Mutating an antibody against an OmpR/PhoB-type domain

Our target was an OmpR/PhoB-type domain-containing protein from Bacillales: MYLDKDCYLDVSQEVLVKRGLRIHFSRIQFRILERLAQDICRPVSSEEIIAYAWGPHSLVSKDELYVYINRIRNRLEDNPKKPKYLLSVRGYGYILFQRVKDTDLLKKH

We started from this antibody Fv, numbered sequentially along each chain: VH: QVQLQESGPGLVKPSQTLSLTCSFSGFSLSDFINSVGWIRQPSGKGLEWLAHILYDDETDYNPSLKSRLTISKDTSKNQVSLKITSVTAADTAVYFCARSKFPTTGFESWGQGTLVTVSS VL: DIQMTQSTSSLSASVGDRVTITCRASQSISTDLNWYQQKPGKAVKLLIYWENKLQSGVPSRFSGSGSGTDYTLTISSLQQEDFATYFCQQDYGDSITFGQGTKLEIK

Predicted complex (target, then binder):
């Protein structure tokens, strides 16, 4: 799955290929990305992400999820402070975004 | 159709507060995808970004002007307001409001602009 | 702040010419670069976003390219209606900044 022309997420190998470099994620980090990729370019609630990554009965907080989001951004984003792929929807959850083509989100609005 | 229109006082005296209103249609700030920003242009010069407000009242300000700027919105009226305190002749410009989508795709729809002159 | 420099302030060309307008950032902006067209008495128009994506309704003669600090806007065959001022803009840093503009004059 291409996020950008030089940024490819390989779901089967649990790896990011960014400008030709292979970057591995922890199991939890990858499950977060996997869940977001299932609804690429659409918001996913924090509750759904937590249930998928840690299990439906997990006591993991939204603050813990935020720690993992930041760790993913440090590997994924060119500027983690101004993300282009792993975006926050404040008060709701997160979105994994593709820049390779127009999305339903951009076309719809 | 997306449309934006600026309104302002035309003429403001130095040291006063400049108040601007952006009225828009064709989108809502209740939708997380939408945001509105203010950009100004002094006569014969370039564009300067001032401020930006999102659906959830998150705001960003140009750091060089932040102490004098306040942006706010009224979602039910489809309006965004900008205030600039302690104006000087350097604040004379055409003021634009513009819509941007989340994630940042630039300012895709602009108003026509409103001229504000700061003069004694 | 990231400074955006358009080294050419004005440019003259004829209808049918291929025109390029350049923009340099003071640091890498990772293709977070947009292009705008401004005509007197008209609303500012977004042409290109994210370095090379054509905005809906913009003619295909407009294209963008670049990476890192150096970016270009190209008009493949200049038309009469392309007389305007063109601005680049970055959204990578903590604040949004624009280039000073390039005025395209048609002979």
């Amino acid at each position: 799955m291409y996020l950008d022309k030089d940024c490819y997420l390989d779901v089967s190998q649990e790896v990011l290929v960014k400008r030709g470099l292979r970057i591995h994620f922890s199991r939890i980090q990858f499950r977060i990305l996997e869940r977001l990729a299932q609804d690429i370019c659409r918001p996913v609630s924090s509750e759904e992400i937590i249930a998928y990554a840690w299990g439906p009965h997990s006591l993991v907080s939204k603050d813990e999820l935020y720690v993992y989001i930041n760790r993913i951004r440090n590997r994924l984003e060119d500027n983690p402070k101004k993300p282009k792929y792993l975006l926050s929807v404040r008060g709701y959850g997160y979105i994994l975004f593709q820049r390779v083509k127009d999305t339903d989100l951009l076309k719809k609005h | 159709q997306v449309q934006l229109q600026e309104s302002g006082p035309g003429l403001v005296k130095p040291s006063q507060t400049l108040s601007l209103t952006c009225s828009f249609s064709g989108f809502s700030l209740s939708d997380f995808i939408n945001s509105v920003g203010w950009i100004r242009q002094p006569s014969g010069k370039g564009l300067e970004w001032l401020a930006h407000i999102l659906y959830d009242d998150e705001t960003d300000y140009n750091p060089s002007l932040k102490s004098r700027l306040t942006i706010s919105k009224d979602t039910s009226k489809n309006q965004v307001s900008l205030k600039i305190t302690s104006v000087t002749a350097a604040d004379t410009a055409v003021y634009f409001c513009a819509r941007s989508k989340f994630p940042t795709t630039g300012f895709e729809s602009w108003g026509q602009g409103t001229l504000v002159t700061v003069s004694s | 702040d990231i400074q955006m420099t358009q080294s050419t302030s004005s440019l003259s060309a004829s209808v049918g010419d291929r025109v390029t307008i350049t923009c340099r950032a003071s640091q890498s902006i990772s293709t977070d670069l947009n292009w705008y067209q401004q005509k007197p008495g008209k609303a500012v128009k977004l042409l290109i976003y994210w370095e090379n994506k054509l905005q809906s309704g913009v003619p295909s003669r407009f294209s963008g390219s670049g990476s890192g600090t150096d970016y270009t806007l190209t008009i493949s065959s200049l038309q009469q209606e392309d007389f305007a001022t063109y601005f680049c803009q970055q959204d990578y840093g903590d604040s949004i900044t624009f280039g000073q503009g390039t005025k395209l004059e048609i002979k």

None of these antibodies was made or tested, so every structure and binding effect is a prediction.

We began with heavy-chain F102L + light-chain Y92F, and predicted binding improved. In CDR-H3, phenylalanine had rested against target L87, while leucine reached F97 as well. In CDR-L3, removing the tyrosine hydroxyl cost a hydrogen bond to the target's D78 backbone, but the ring lay against D78 and N79. The pose also shifted, so neither mutation could take the credit alone. Both entered the parent sequence.

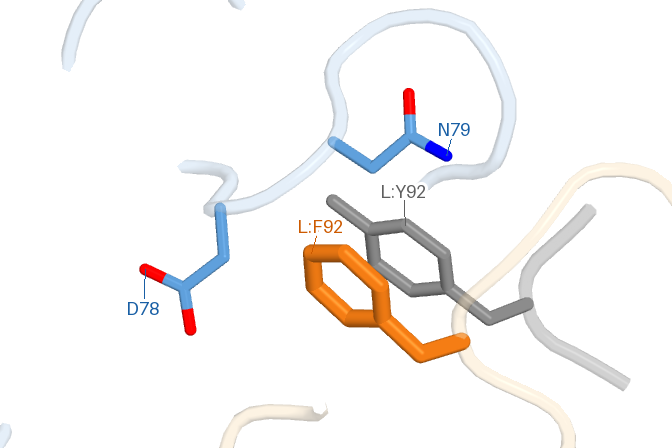
Light-chain Y92F beside target D78 and N79, with the old side chain gray, the new one orange and target residues blue. Only one of the repeated predictions is pictured each time, with dashes for its possible hydrogen bonds; only those that persist from model to model count as bonds in the text.

With light-chain W50E + F92H, predicted affinity decreased sharply. The tryptophan had packed against target R99, and the phenylalanine against D78 and N79. Making both more polar may have removed useful packing surface, but the variant could not be placed reliably on the target.

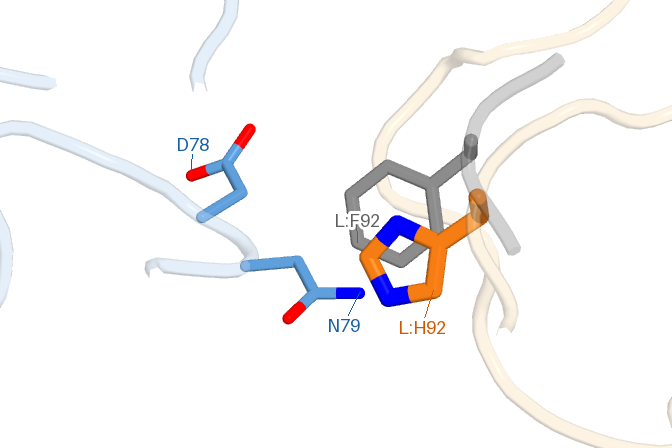
Light-chain F92H with target D78 and N79.

The third trial, light-chain N52D + K53Y, was computed to be favorable. These CDR-L2 positions had only grazed the target. Now the aspartate formed a salt bridge with target K5, while the tyrosine packed against K5, V100 and K101 and hydrogen-bonded to the R99 backbone. Adding an acid and removing a lysine probably suited this basic patch. We carried both mutations forward.

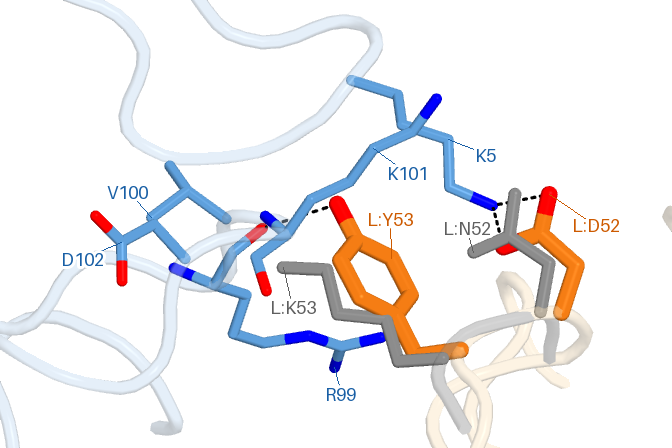
Light-chain N52D + K53Y among target K5, R99, V100 and K101.

Heavy-chain D56Q + P103M left predicted binding about the same. Glutamine stayed against target R90 but lacked the aspartate's backbone hydrogen bond, and methionine lost the proline's contact with target F97. In the shifted pose, heavy-chain Y55 met target V89 and light-chain W50 met target F97, perhaps compensating. We kept the parent sequence.

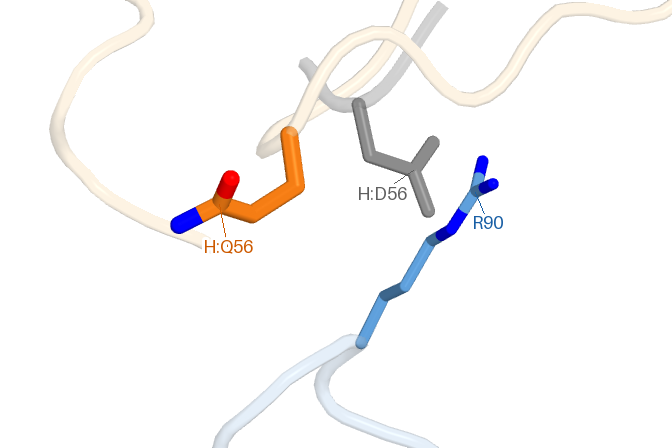
Heavy-chain D56Q next to target R90.

Next came heavy-chain D56N + light-chain Y53K, which was expected to hurt. Asparagine only brushed target R90, where aspartate had packed and hydrogen-bonded. Lysine kept none of the tyrosine's steady contacts, and its charge was plausibly unwelcome near target K5, R99 and K101.

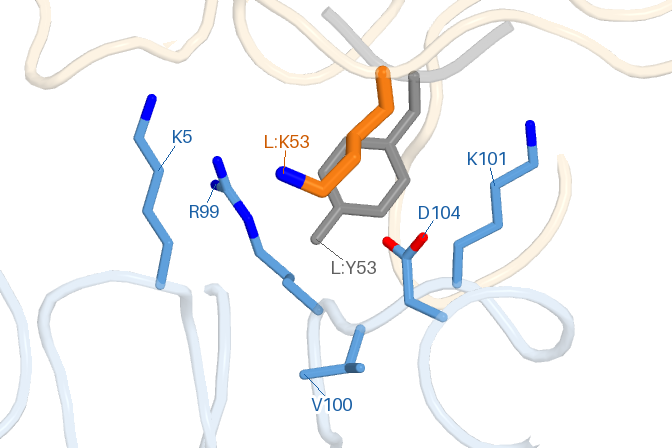
Light-chain Y53K with target K5, R99, V100 and K101.

In the sixth trial, heavy-chain F32S + D56Q reduced predicted binding. The CDR-H1 phenylalanine had covered a hydrophobic patch of target P43, V89 and I95, whereas the small, polar serine scarcely reached P43. Position 56 traded target R90 for V89, and heavy-chain Y55 lost its hydrogen bond to the R90 backbone. Since D56Q had been tolerated in another pairing, the missing ring was the likelier cause.

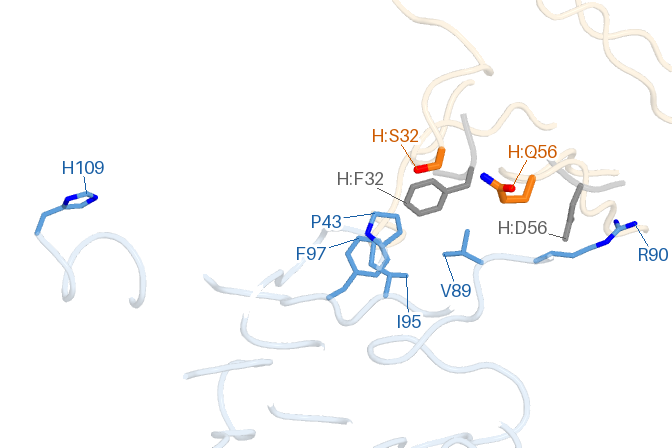
Heavy-chain F32S + D56Q near target P43, V89, R90 and I95.

Heavy-chain P103W + light-chain Y53D was computed to be strongly unfavorable. Tryptophan touched target L87 in addition to F97, the proline's partner. Aspartate, however, kept only target K101, giving up the tyrosine's contacts with K5, R99 and V100. That loss, or strain from replacing a loop proline with a bulky ring, may have outweighed the added packing.

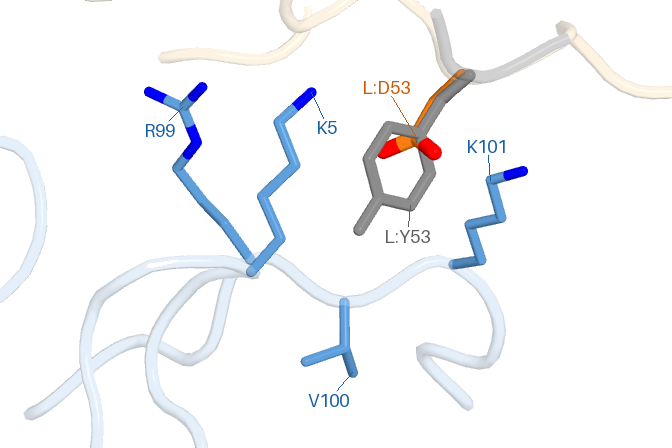
Light-chain Y53D alongside target K5, R99, V100 and K101.

After light-chain Y53T + S95I, predicted binding was essentially unchanged. Threonine also kept only target K101, and position 95 made no lasting contact before or after. New packing of light-chain W50 against target V100, and light-chain D52 against target K5, may have filled the gap. The tyrosine therefore seemed replaceable in this setting, although the parent sequence retained it.

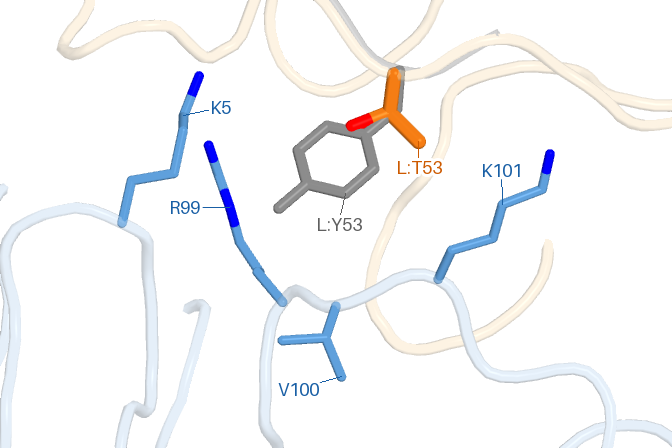
Light-chain Y53T with target K5, R99, V100 and K101.

The ninth trial was light-chain S30A + D32F, and predicted binding was greatly reduced. In CDR-L1, the serine had touched target D78 and made a backbone hydrogen bond to K84, while the aspartate formed salt bridges with K84 and R99. No dependable pose emerged for the variant, so we could only suspect that the lost negative charge mattered.

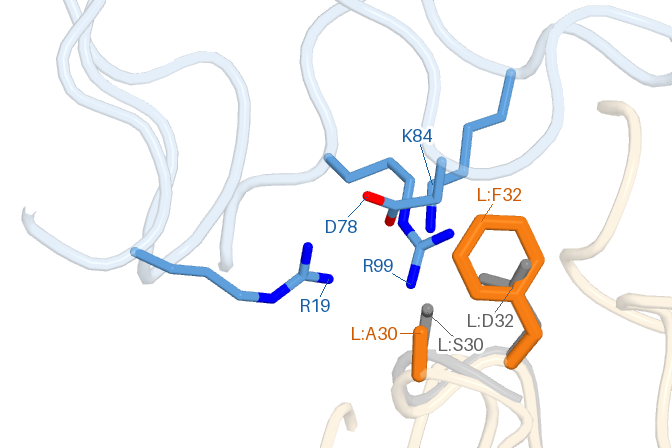
Light-chain S30A + D32F laid onto the parent sequence's pose, with target R19, D78, K84 and R99.

Light-chain W50Q + G93Y decreased predicted affinity. Glutamine preserved the tryptophan's packing against target R99 and added hydrogen bonds to D4 and R99, while position 93 kept its backbone bond to target K82. Further contacts appeared elsewhere, although light-chain Y53 lost target V100. The contacts did not readily explain this result, a reminder that extra hydrogen bonds need not be a gain.

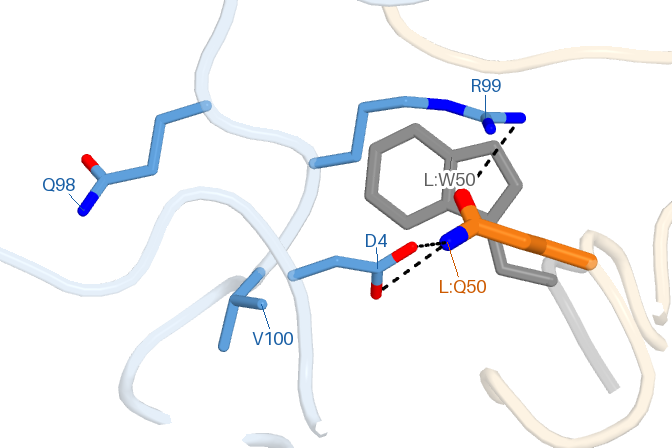
Light-chain W50Q near target D4, Q98, R99 and V100.

We then came to heavy-chain L102W + light-chain Y49N, a pair expected to hurt. Tryptophan kept the leucine's contacts with target L87 and F97 and added K84. Framework position 49 had no stable contact in either form. Meanwhile, light-chain Y53 let go of target K5, R99 and V100, suggesting that one or both mutations disturbed CDR-L2 indirectly.

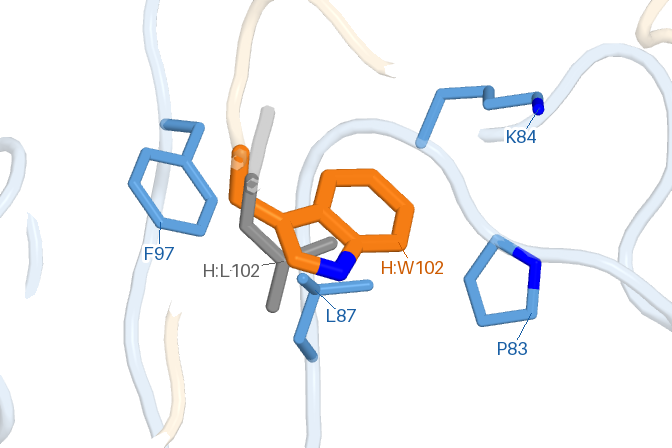
Heavy-chain L102W with target P83, K84, L87 and F97.

For heavy-chain D56T + light-chain Y53Q, the computed effect was unfavorable. Threonine retained the backbone hydrogen bond to target R90 but no longer packed against it. Glutamine found no steady partner where tyrosine had engaged target K5 and R99 through K101, perhaps because a flexible polar side chain settled poorly there.

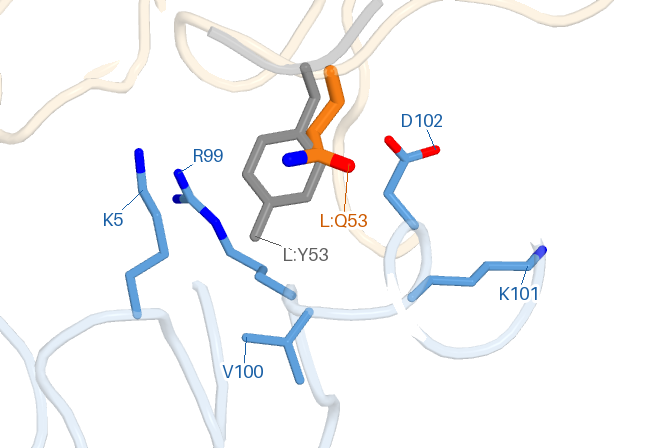
Light-chain Y53Q beside target K5, R99, V100 and K101.

The thirteenth trial, heavy-chain D56E + L102F, lowered predicted affinity. Glutamate preserved the charge and the packing against target R90, but not the backbone hydrogen bond. Restoring phenylalanine kept target L87 and lost F97. This agreed with leucine being the better fit, without isolating its effect.

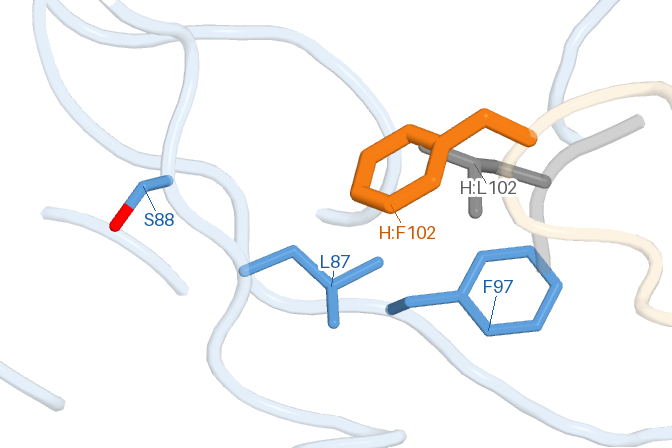
Heavy-chain L102F with target L87, S88 and F97.

With light-chain G93D + D94Q, predicted affinity increased. Aspartate kept the glycine's backbone hydrogen bond to target K82, and position 94 went from skimming K82 to skimming both K81 and K82. Such similar contacts offered little explanation, though moving the negative charge along the loop may have suited those lysines. Both mutations joined the parent sequence.

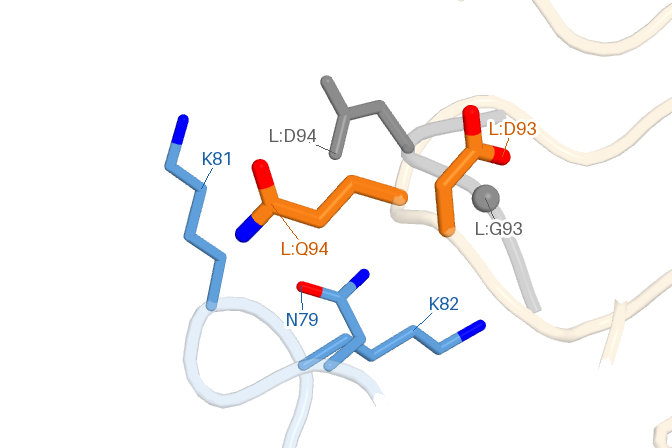
Light-chain G93D + D94Q near target N79, K81 and K82.

Heavy-chain S100T + T104D was computed to be unfavorable. Neither original residue had held on to the target, and afterward only the aspartate made glancing contact, with K82. Yet light-chain S30 lost its hydrogen bond to target K84, and light-chain T31 and Y53 lost theirs to target R99. Changes in CDR-H3 may have altered how the light chain sat.

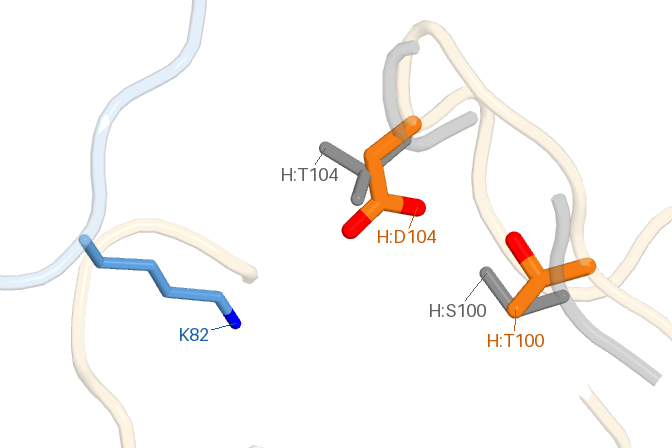
Heavy-chain S100T + T104D with target K82.

Light-chain D32I + F92V was expected to hurt severely. The aspartate had formed salt bridges with target K84 and R99, and the phenylalanine had lain against D78 and N79. The variant's placement was too uncertain to assign new contacts, but isoleucine could not supply the charge, and valine offered less surface than the ring.

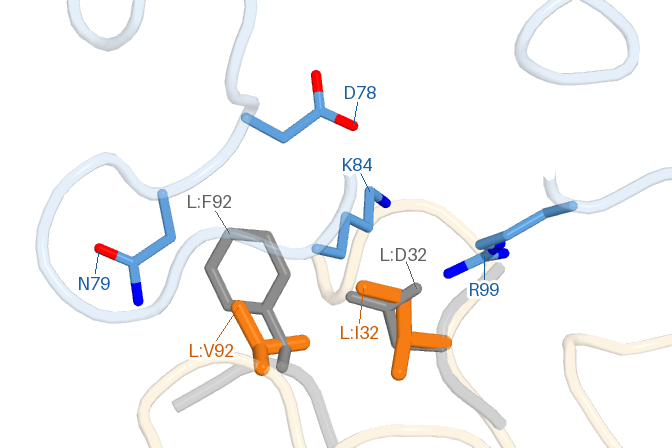
Light-chain D32I + F92V overlaid on the parent sequence's pose, with target D78, N79, K84 and R99.

The best design overall was thus that of the fourteenth trial, carrying heavy-chain F102L and light-chain N52D + K53Y + Y92F + G93D + D94Q. Its predicted binding was greatly improved over the start, and its interface was modelled with confidence.

Here is its sequence: VH: QVQLQESGPGLVKPSQTLSLTCSFSGFSLSDFINSVGWIRQPSGKGLEWLAHILYDDETDYNPSLKSRLTISKDTSKNQVSLKITSVTAADTAVYFCARSKLPTTGFESWGQGTLVTVSS VL: DIQMTQSTSSLSASVGDRVTITCRASQSISTDLNWYQQKPGKAVKLLIYWEDYLQSGVPSRFSGSGSGTDYTLTISSLQQEDFATYFCQQDFDQSITFGQGTKLEIK

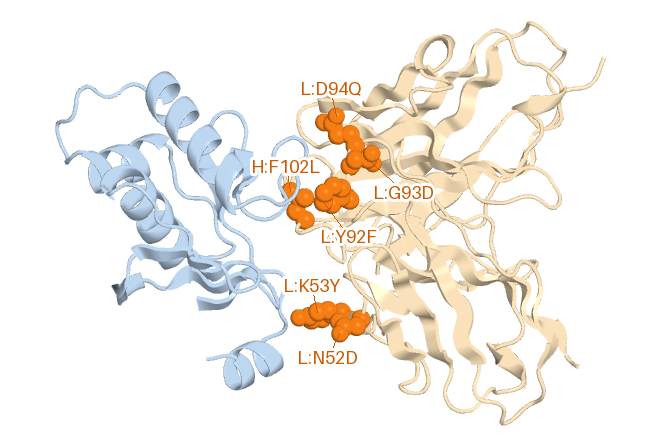
The whole final complex, with the target pale blue, the binder pale orange and side chains that differ from the start as orange spheres.

So what did this target want? The predictions favored light-chain acids facing its basic residues: D32 against target K84 and R99, E51 and D52 against target K5, and D91 and D93 near target K82. Alongside them they favored light-chain aromatics, with W50 on target R99, Y53 across target K5, V100 and K101, and F92 on target D78 and N79. From the heavy chain they favored hydrophobic packing, with F32 on target P43, V89 and I95 and a medium-sized L102 on target L87 and F97, while Y55 and D56 met target R90.

Because mutations came in pairs, the cautions remained inferences. The predictions went against hydrophobic replacements for light-chain D32, against giving up the large rings at heavy-chain F32 and light-chain W50 and F92, and against lysine, aspartate or glutamine at light-chain position 53, where threonine appeared tolerable. They also discouraged tryptophan at heavy-chain positions 102 and 103, even though it touched more of the target.